Design review of a nanobody against Gardnerella vaginalis 2-C-methyl-D-erythritol 4-phosphate cytidylyltransferase

Target enzyme: MHAVLLQAGGIGIRTGYNIPKQFIPVKEKPIIAHTLECFQNNDSVDEIYISCLTDWITTLRIICKNYNFTKVQHIFDGGKNIFESTSKCIDGIQQNINTNPLILIHEAVRPLVTSKMIEDSFYVAEKFGNAVACYEQIDETASIENCKITSLNFSQNLFVIQNPHTFRLKKLLWAYQHKNENFGYQGTAVLMNRLGETLHCSKGDRDCFKITYEEDIRRFEMLLNQRNHNQ

Starting nanobody (VHH, 120 residues): QVQLQESGGGLVQPGGSLRLSCTASESTLSPYIMGWYRQISGKERELVARILVVVGLTDYSDSVKGRFTITRDNTKNTVYLQMNSLKRGDTAVYYCNAEFYVGGKTIDIWGQGTQVTVSS

Folding the sequences together gives this model.
């Protein structure tokens, strides 16, 4: 059984809009609805669970009803931070499921996830126990302090980590129960790595970027138009 | 401060029509959800219809689907409820509601209520 946990708990005001990013309309559809369609319409996805800002759960229910997102099983209150939100959601999923499903974790503000990325994430996780979407970094990277380059990275085989991330439910439950205060929270993949798990790369796509700034909205719309034109 | 200005209620015969209007007062704030709830005498307030004003997505109670239509005019911060095929059971006080997103919180604002009476 393949489930999706969609993370929609971010407040995100950096786009110049007065509402959370995941609810900003692009082509008259909220960003979260674009993302949900990708999972709703994929035959590898059985169930969808969503972590949502408390004050926006009603809005999200209206969206799901209007777009007929029938795979959405539950919308969890996102709590006070992303770690509590994720922990609450995996606990809630476990209460309704006695098996050990694969859980694909994805941010609502990455609407250009592809069917191939979704399918490969589940495939790699079935085979190796986990999957972390990655794409090749072809540009040189650097560390910067006070506007000065302090180091350059010339390593071959450098990859950018993105969503989706797929893990077994029981592994997620274990990891979130054993989080050390000294780890901080930087994401599920980082948590798993710090707890000693070997992570396995799945297919990424540089177009599956996180909408963060106003220009990202225009980039998303441009790429969405290209998809619609090519159909 | 934001206030809601409601209009359009009244007395109508069964099978007739009415159109309600609700305008959010001028401010730097724009509502995200607007709609109507009603209170039938002796009962609790219930949803009639609401609209996500930015994207135009709607939500109707089962009792009014196909008979009532909610629409918006975002240039005026106004929503309209077209009520067709009215029944005696639609008699109620209809309250406009608007939700605003301010400083990371939602705020509910309610109108004063508008009487709709369906009677022969």
């Amino acid at each position: 059984m393949h489930a999706v946990l969609l993370q929609a708990g971010g407040i995100g005001i950096r786009t110049g809009y007065n509402i959370p990013k995941q609810f900003i309309p692009v082509k008259e559809k909220p960003i979260i609805a674009h993302t949900l369609e990708c999972f709703q319409n994929n035959d590898s996805v059985d169930e969808i669970y969503i972590s949502c800002l408390t004050d926006w759960i009603t809005t999200l229910r209206i969206i799901c009803k209007n777009y007929n997102f029938t795979k959405v099983q539950h919308i969890f209150d996102g709590g006070k931070n992303i770690f509590e939100s994720t922990s609450k959601c995996i606990d809630g999923i476990q209460q309704n499921i006695n098996t050990n499903p694969l859980i694909l974790i994805h941010e609502a503000v990455r609407p250009l996830v592809t069917s191939k990325m979704i399918e490969d994430s589940f495939y790699v996780a079935e085979k190796f126990g986990n999957a972390v979407a990655c794409y090749e970094q072809i540009d040189e990277t650097a560390s910067i302090e006070n506007c000065k380059i302090t180091s350059l990275n010339f390593s071959q085989n450098l990859f950018v980590i993105q969503n989706p991330h797929t893990f077994r439910l029981k592994k997620l439950l274990w990891a979130y129960q054993h989080k050390n205060e000294n780890f901080g929270y930087q994401g599920t993949a980082v948590l798993m790595n710090r707890l000693g798990e070997t992570l396995h790369c799945s297919k990424g796509d540089r177009d599956c970027f996180k909408i963060t700034y106003e220009e990202d909205i225009r980039r998303f719309e441009m790429l969405l138009n290209q998809r619609n034109h090519n159909q | 401060q934001v206030q809601l200005q409601e209009s359009g209620g009244g007395l109508v015969q069964p099978g007739g029509s009415l159109r309600l209007s609700c305008t959010a007062s001028e401010s730097t704030l724009s509502p995200y959800i607007m709609g109507w709830y009603r209170q039938i005498s002796g009962k609790e307030r219930e949803l009639v219809a609401r609209i996500l004003v930015v994207v135009g997505l709607t939500d109707y109670s089962d009792s009014v689907k196909g008979r009532f239509t909610i629409t918006r005019d975002n240039t005026k911060n106004t929503v309209y409820l077209q009520m067709n095929s009215l029944k005696r059971g639609d008699t109620a006080v209809y309250y406009c509601n608007a939700e605003f997103y301010v400083g990371g919180k939602t705020i509910d604002i309610w109108g004063q209520g508008t009487q709709v009476t369906v009677s022969s």

The site combined a helical stretch of the target, from Thr58 to Tyr67, with neighbouring loops. The nanobody's CDR2 lay against the helix, where target Ile62 and Ile63 offered a hydrophobic surface beside the polar Lys65 and Asn66, and it also reached target Pro25 and Pro30. CDR3 met target Asn18, Ile19, Pro20, Asp55 and Trp56, and CDR1 touched the same tryptophan.

All structures and outcomes described here were computed predictions, untested by experiment. Residues are numbered sequentially along each chain, not by an antibody scheme. Each mutant was made from the best nanobody so far, called the template, and compared with it.

1. Leu57 to His with Asp59 to Leu gave a much lower predicted affinity. In the template, CDR2 Leu57 rested against target Ile63, Asn66 and Tyr67, while Asp59 touched target Ile62 and formed a salt bridge with target Lys65. The mutant could not be placed reliably on the target. A polar ring on a hydrophobic surface or the loss of the charge pair could have been responsible, and this mutant did not separate them.

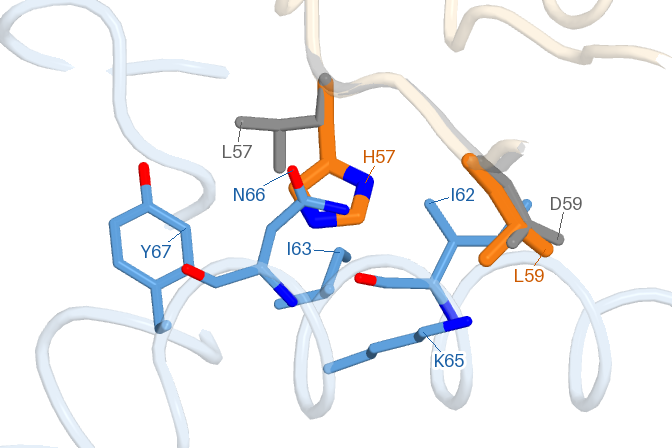
Leu57 to His and Asp59 to Leu are overlaid on the template's pose, with old side chains gray, new ones orange, and target Ile62, Ile63, Lys65, Asn66 and Tyr67 blue. Only one of the repeated predictions is pictured each time, with dashes for its possible hydrogen bonds; the description keeps to bonds found in a majority of the models.

2. Thr58 to Tyr and Gly104 to Lys were expected to reduce affinity sharply. Binder Thr58 had made a backbone hydrogen bond to target Asn66, whereas Gly104 in CDR3 had no consistent partner. No dependable pose emerged, and the old contacts did not explain why, since a backbone bond need not depend on the side chain.

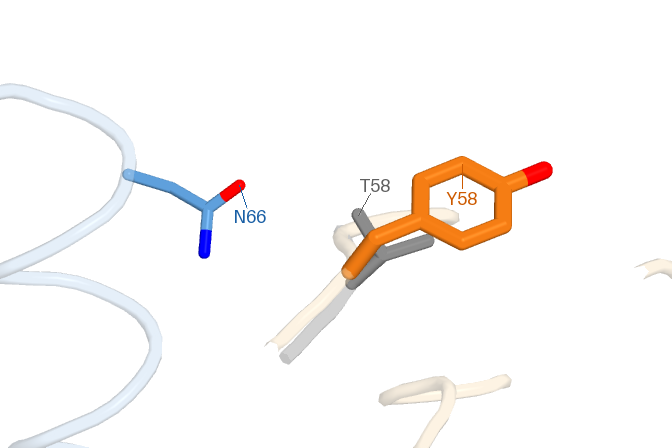
Thr58 to Tyr is shown beside target Asn66.

3. With Ile33 to Arg alone, predicted affinity was far lower. This CDR1 isoleucine had only grazed target Thr59, yet the mutant had no well-defined binding position. A long, charged side chain may have been hard to accommodate so near the hydrophobic face of the helix.

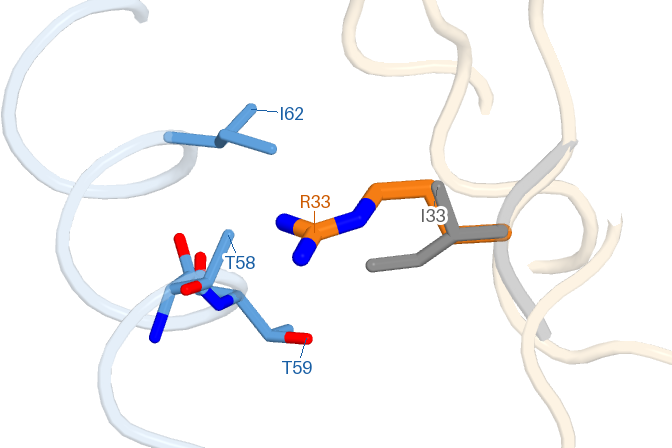
Ile33 to Arg is overlaid on the template's pose near target Thr58, Thr59 and Ile62.

4. Pairing Leu52 to His with Tyr101 to Trp lowered predicted affinity greatly. Leu52 in CDR2 had leaned on target Thr59 and Ile62, and Tyr101 in CDR3 had nestled among target Asn18, Ile19, Pro20 and Trp56. The mutant's placement was too uncertain to assign contacts. Added polarity at 52 and added bulk at 101 were both plausible causes.

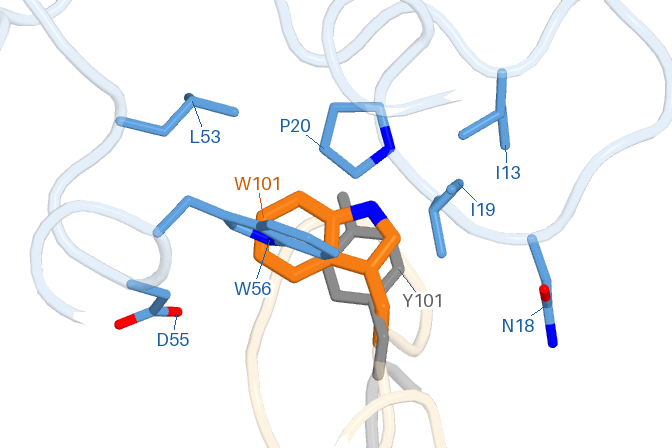
Tyr101 to Trp is shown among target residues including Asn18, Ile19, Pro20 and Trp56.

5. Val54 to Gly left predicted affinity about the same. The CDR2 valine had touched target Pro25, and glycine kept no lasting contact, which suggested that the valine contributed little. The starting design remained the template.

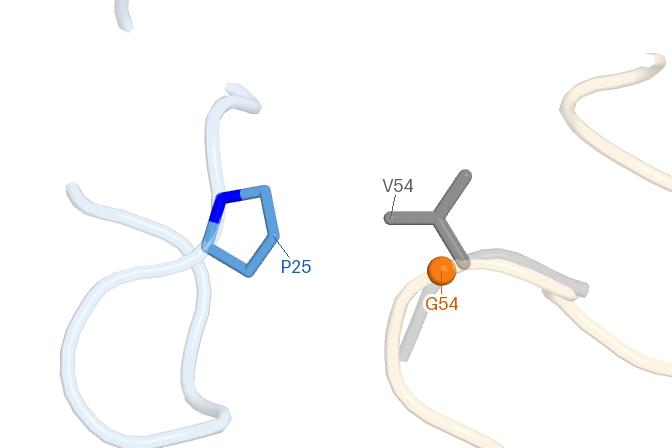
Val54 to Gly is shown next to target Pro25.

6. For Val54 to Phe, predicted affinity was higher. In place of valine's contact with target Pro25, the phenylalanine reached target Ile19, Phe23 and Thr59. The larger ring probably covered hydrophobic surface that was beyond valine's reach, consistent with the small effect of removing the valine side chain. This mutant became the template.

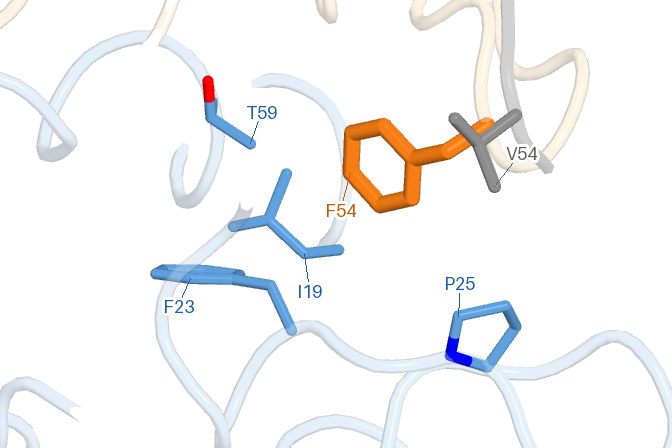
Val54 to Phe is shown with target Ile19, Phe23, Pro25 and Thr59.

7. Ile33 to Leu and Val102 to Ile together were expected to enhance affinity. Binder residue 33 just brushed target Ile62 both before and after, and residue 102 in CDR3 had no persistent contact in either form. The contacts therefore did not explain the gain, and neither edit could be credited alone. Both were carried forward.

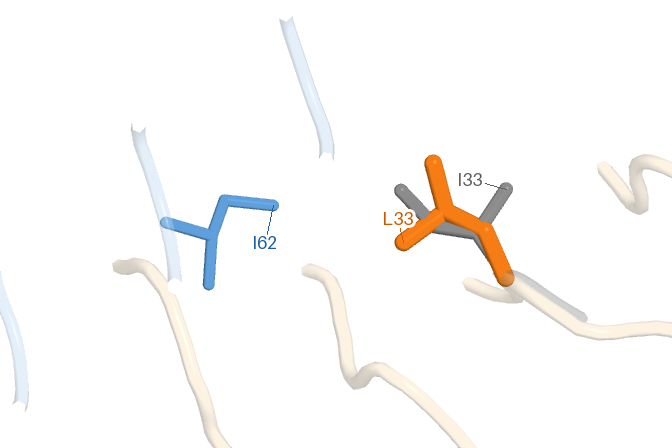
Ile33 to Leu is shown near target Ile62.

8. Leu52 to Phe brought a large fall in predicted affinity. Leucine had fitted against target Thr59, Ile62 and Ile63, but phenylalanine kept only Thr59. Binder Phe54 also lost target Phe23, although binder Val55 picked up target Glu28. The ring seemed too bulky for this spot on the helix and may have displaced its CDR2 neighbours, so the template kept leucine.

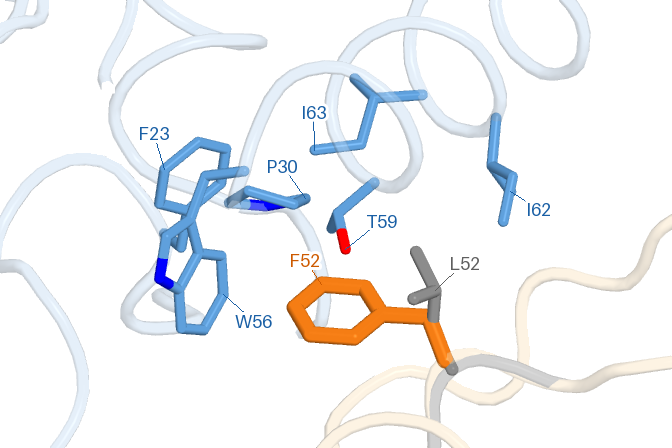
Leu52 to Phe is shown with target Phe23, Pro30, Trp56, Thr59, Ile62 and Ile63.

9. After Tyr32 to Ile and Asp59 to Phe, predicted affinity was much lower. Tyr32 in CDR1 had lain against target Trp56, and binder Asp59 had paired with target Lys65 beside Ile62. No credible complex was obtained. As in mutant 1, the salt bridge was removed alongside another edit, so its share of the loss was unclear.

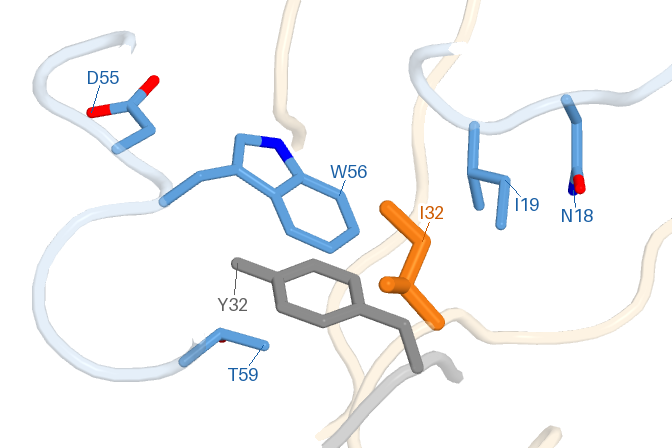
Tyr32 to Ile is shown with target Asn18, Ile19, Asp55, Trp56 and Thr59.

10. Tyr32 to Met with Leu33 to Trp was expected to reduce affinity greatly. Methionine kept target Trp56 and added Thr59, while tryptophan hydrogen-bonded to target Thr59 and pressed against Ile62. Binder Leu29 also reached target Asn18. However, binder Arg50 and Leu52 both lost target Ile62, and binder Leu57 lost target Tyr67. The new CDR1 contacts apparently came at the expense of more valuable ones in CDR2, and the edits were dropped.

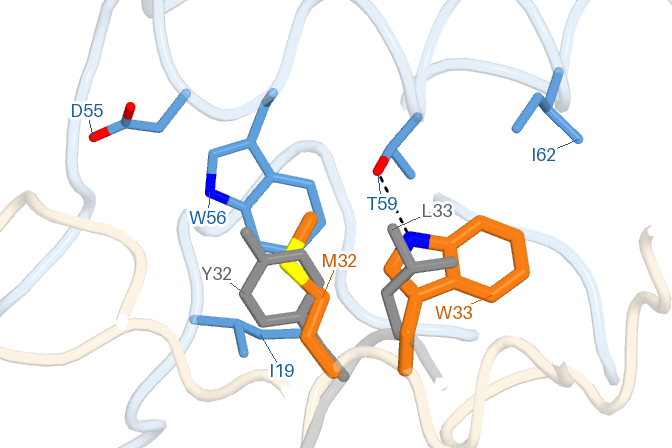
Tyr32 to Met and Leu33 to Trp are shown with target Ile19, Asp55, Trp56, Thr59 and Ile62.

11. Combining Tyr32 to Phe with Val53 to Thr raised predicted affinity. Phenylalanine preserved the contact with target Trp56, and binder residue 53 had no regular partner before or after. Elsewhere, binder Phe54 regained target Thr59, a contact that varied between models, and binder Thr106 lost one with target Trp56. These small shifts did not clearly explain the gain or point to either edit. Both entered the template.

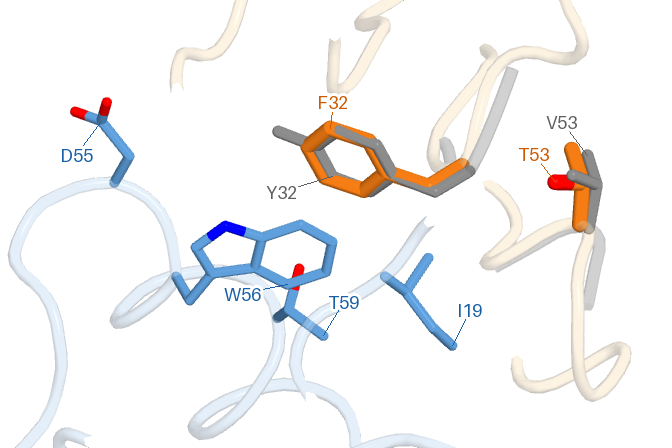
Tyr32 to Phe and Val53 to Thr are shown with target Ile19, Asp55, Trp56 and Thr59.

12. Phe32 to Tyr with Leu57 to Phe gave a lower predicted affinity. The restored tyrosine touched target Ile19 as well as Trp56, binder Thr106 recovered Trp56, and Phe57 kept leucine's partners. Yet binder Leu52 lost target Ile63, and the backbone bond from binder Thr58 to target Asn66 disappeared. A larger residue at 57 may have pushed CDR2 off the helix, though the reversal at 32 could also have contributed. Neither edit was kept.

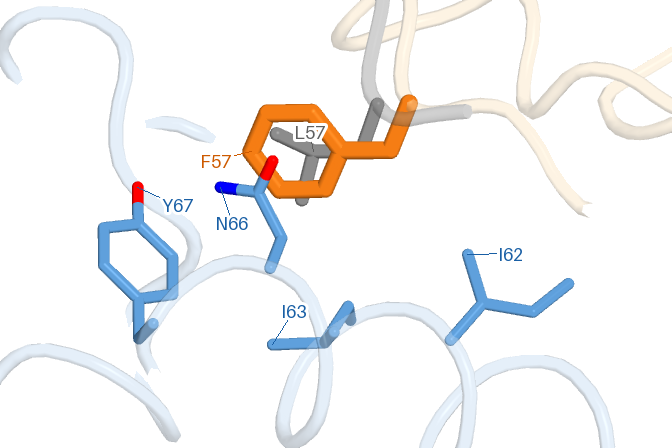
Leu57 to Phe is shown against target Ile62, Ile63, Asn66 and Tyr67.

13. Phe32 to Ile and Thr58 to Val left predicted affinity essentially unchanged, and the template stood. Isoleucine still met target Trp56, and valine retained the backbone bond to target Asn66. Binder Phe54 gained target Trp56, while binder Leu52 and Tyr101 lost target Ile63 and Asn18, respectively. Tolerance of isoleucine here suggested that Asp59 to Phe was the costlier edit in mutant 9, although the backgrounds differed.

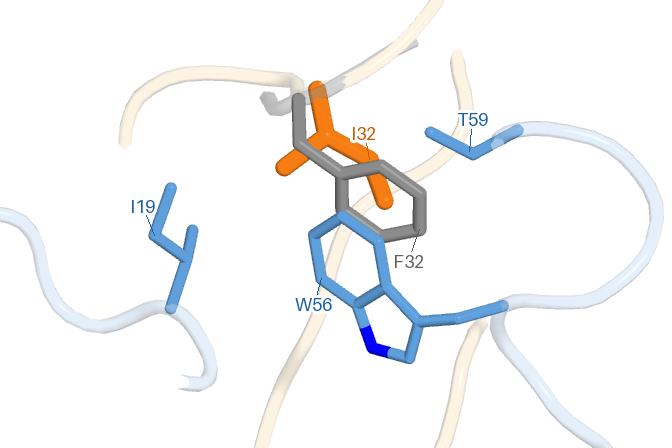
Phe32 to Ile is shown with target Ile19, Trp56 and Thr59.

14. Leu57 to His, now on its own, was expected to reduce affinity severely. Leucine had covered target Ile63, Asn66 and Tyr67, and with histidine no trustworthy pose was found. This patch appeared to need a nonpolar partner, and the edit may have been enough to account for mutant 1.

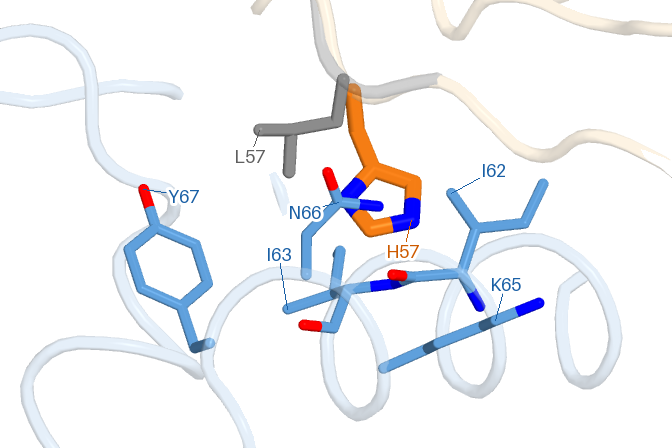
Leu57 to His is overlaid on the template's pose beside target Ile62, Ile63, Lys65, Asn66 and Tyr67.

15. With Thr58 to Ile and Tyr101 to Glu, predicted affinity was far lower. Isoleucine maintained the backbone bond to target Asn66, but glutamate held only target Trp56, giving up Asn18, Ile19 and Pro20. Replacing a broad ring with a charge on this largely nonpolar surface was the likelier cause, though it was not tested alone.

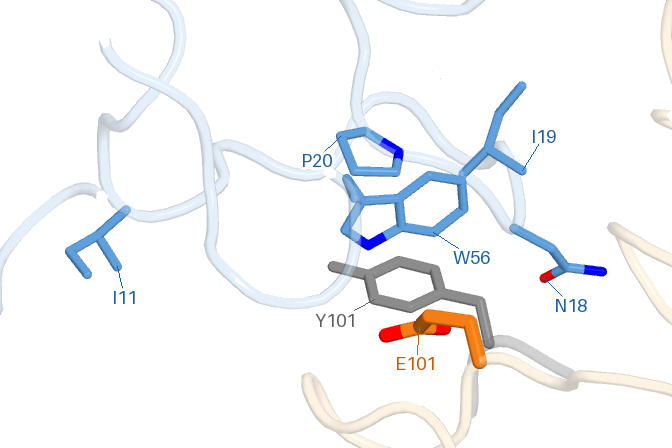
Tyr101 to Glu is shown with target Ile11, Asn18, Ile19, Pro20 and Trp56.

The best design overall was mutant 11, whose predicted affinity was much higher than that of the start and whose interface was modelled with confidence. It carried Tyr32 to Phe, Ile33 to Leu, Val53 to Thr, Val54 to Phe and Val102 to Ile.

Final nanobody: QVQLQESGGGLVQPGGSLRLSCTASESTLSPFLMGWYRQISGKERELVARILTFVGLTDYSDSVKGRFTITRDNTKNTVYLQMNSLKRGDTAVYYCNAEFYIGGKTIDIWGQGTQVTVSS

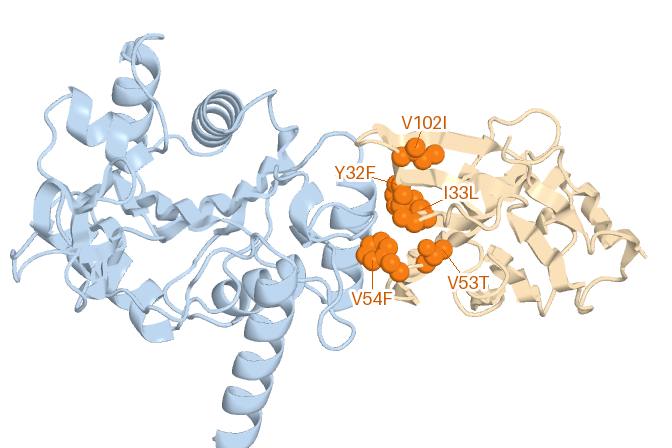
The whole final complex is shown with the target pale blue, the binder pale orange and the side chains that differ from the start as orange spheres.

For this target, the predictions favored a hydrophobic CDR2 with side chains sized to each spot: leucines at 52 and 57 against the helix, and phenylalanine at 54 reaching target Ile19 and Phe23. Val54 to Phe was the only edit to raise predicted affinity by itself. With less direct evidence, they favored keeping binder Tyr101 against the target's loops and binder Asp59 opposite target Lys65. Binder position 32 accepted phenylalanine or isoleucine against target Trp56, position 33 suited a modest aliphatic residue, and position 58 bonded through its backbone with either threonine or valine. The predictions argued against histidine at 57, phenylalanine at 52, arginine at 33 and probably glutamate at 101, and against extra CDR1 bulk that gained contacts while CDR2 lost its own.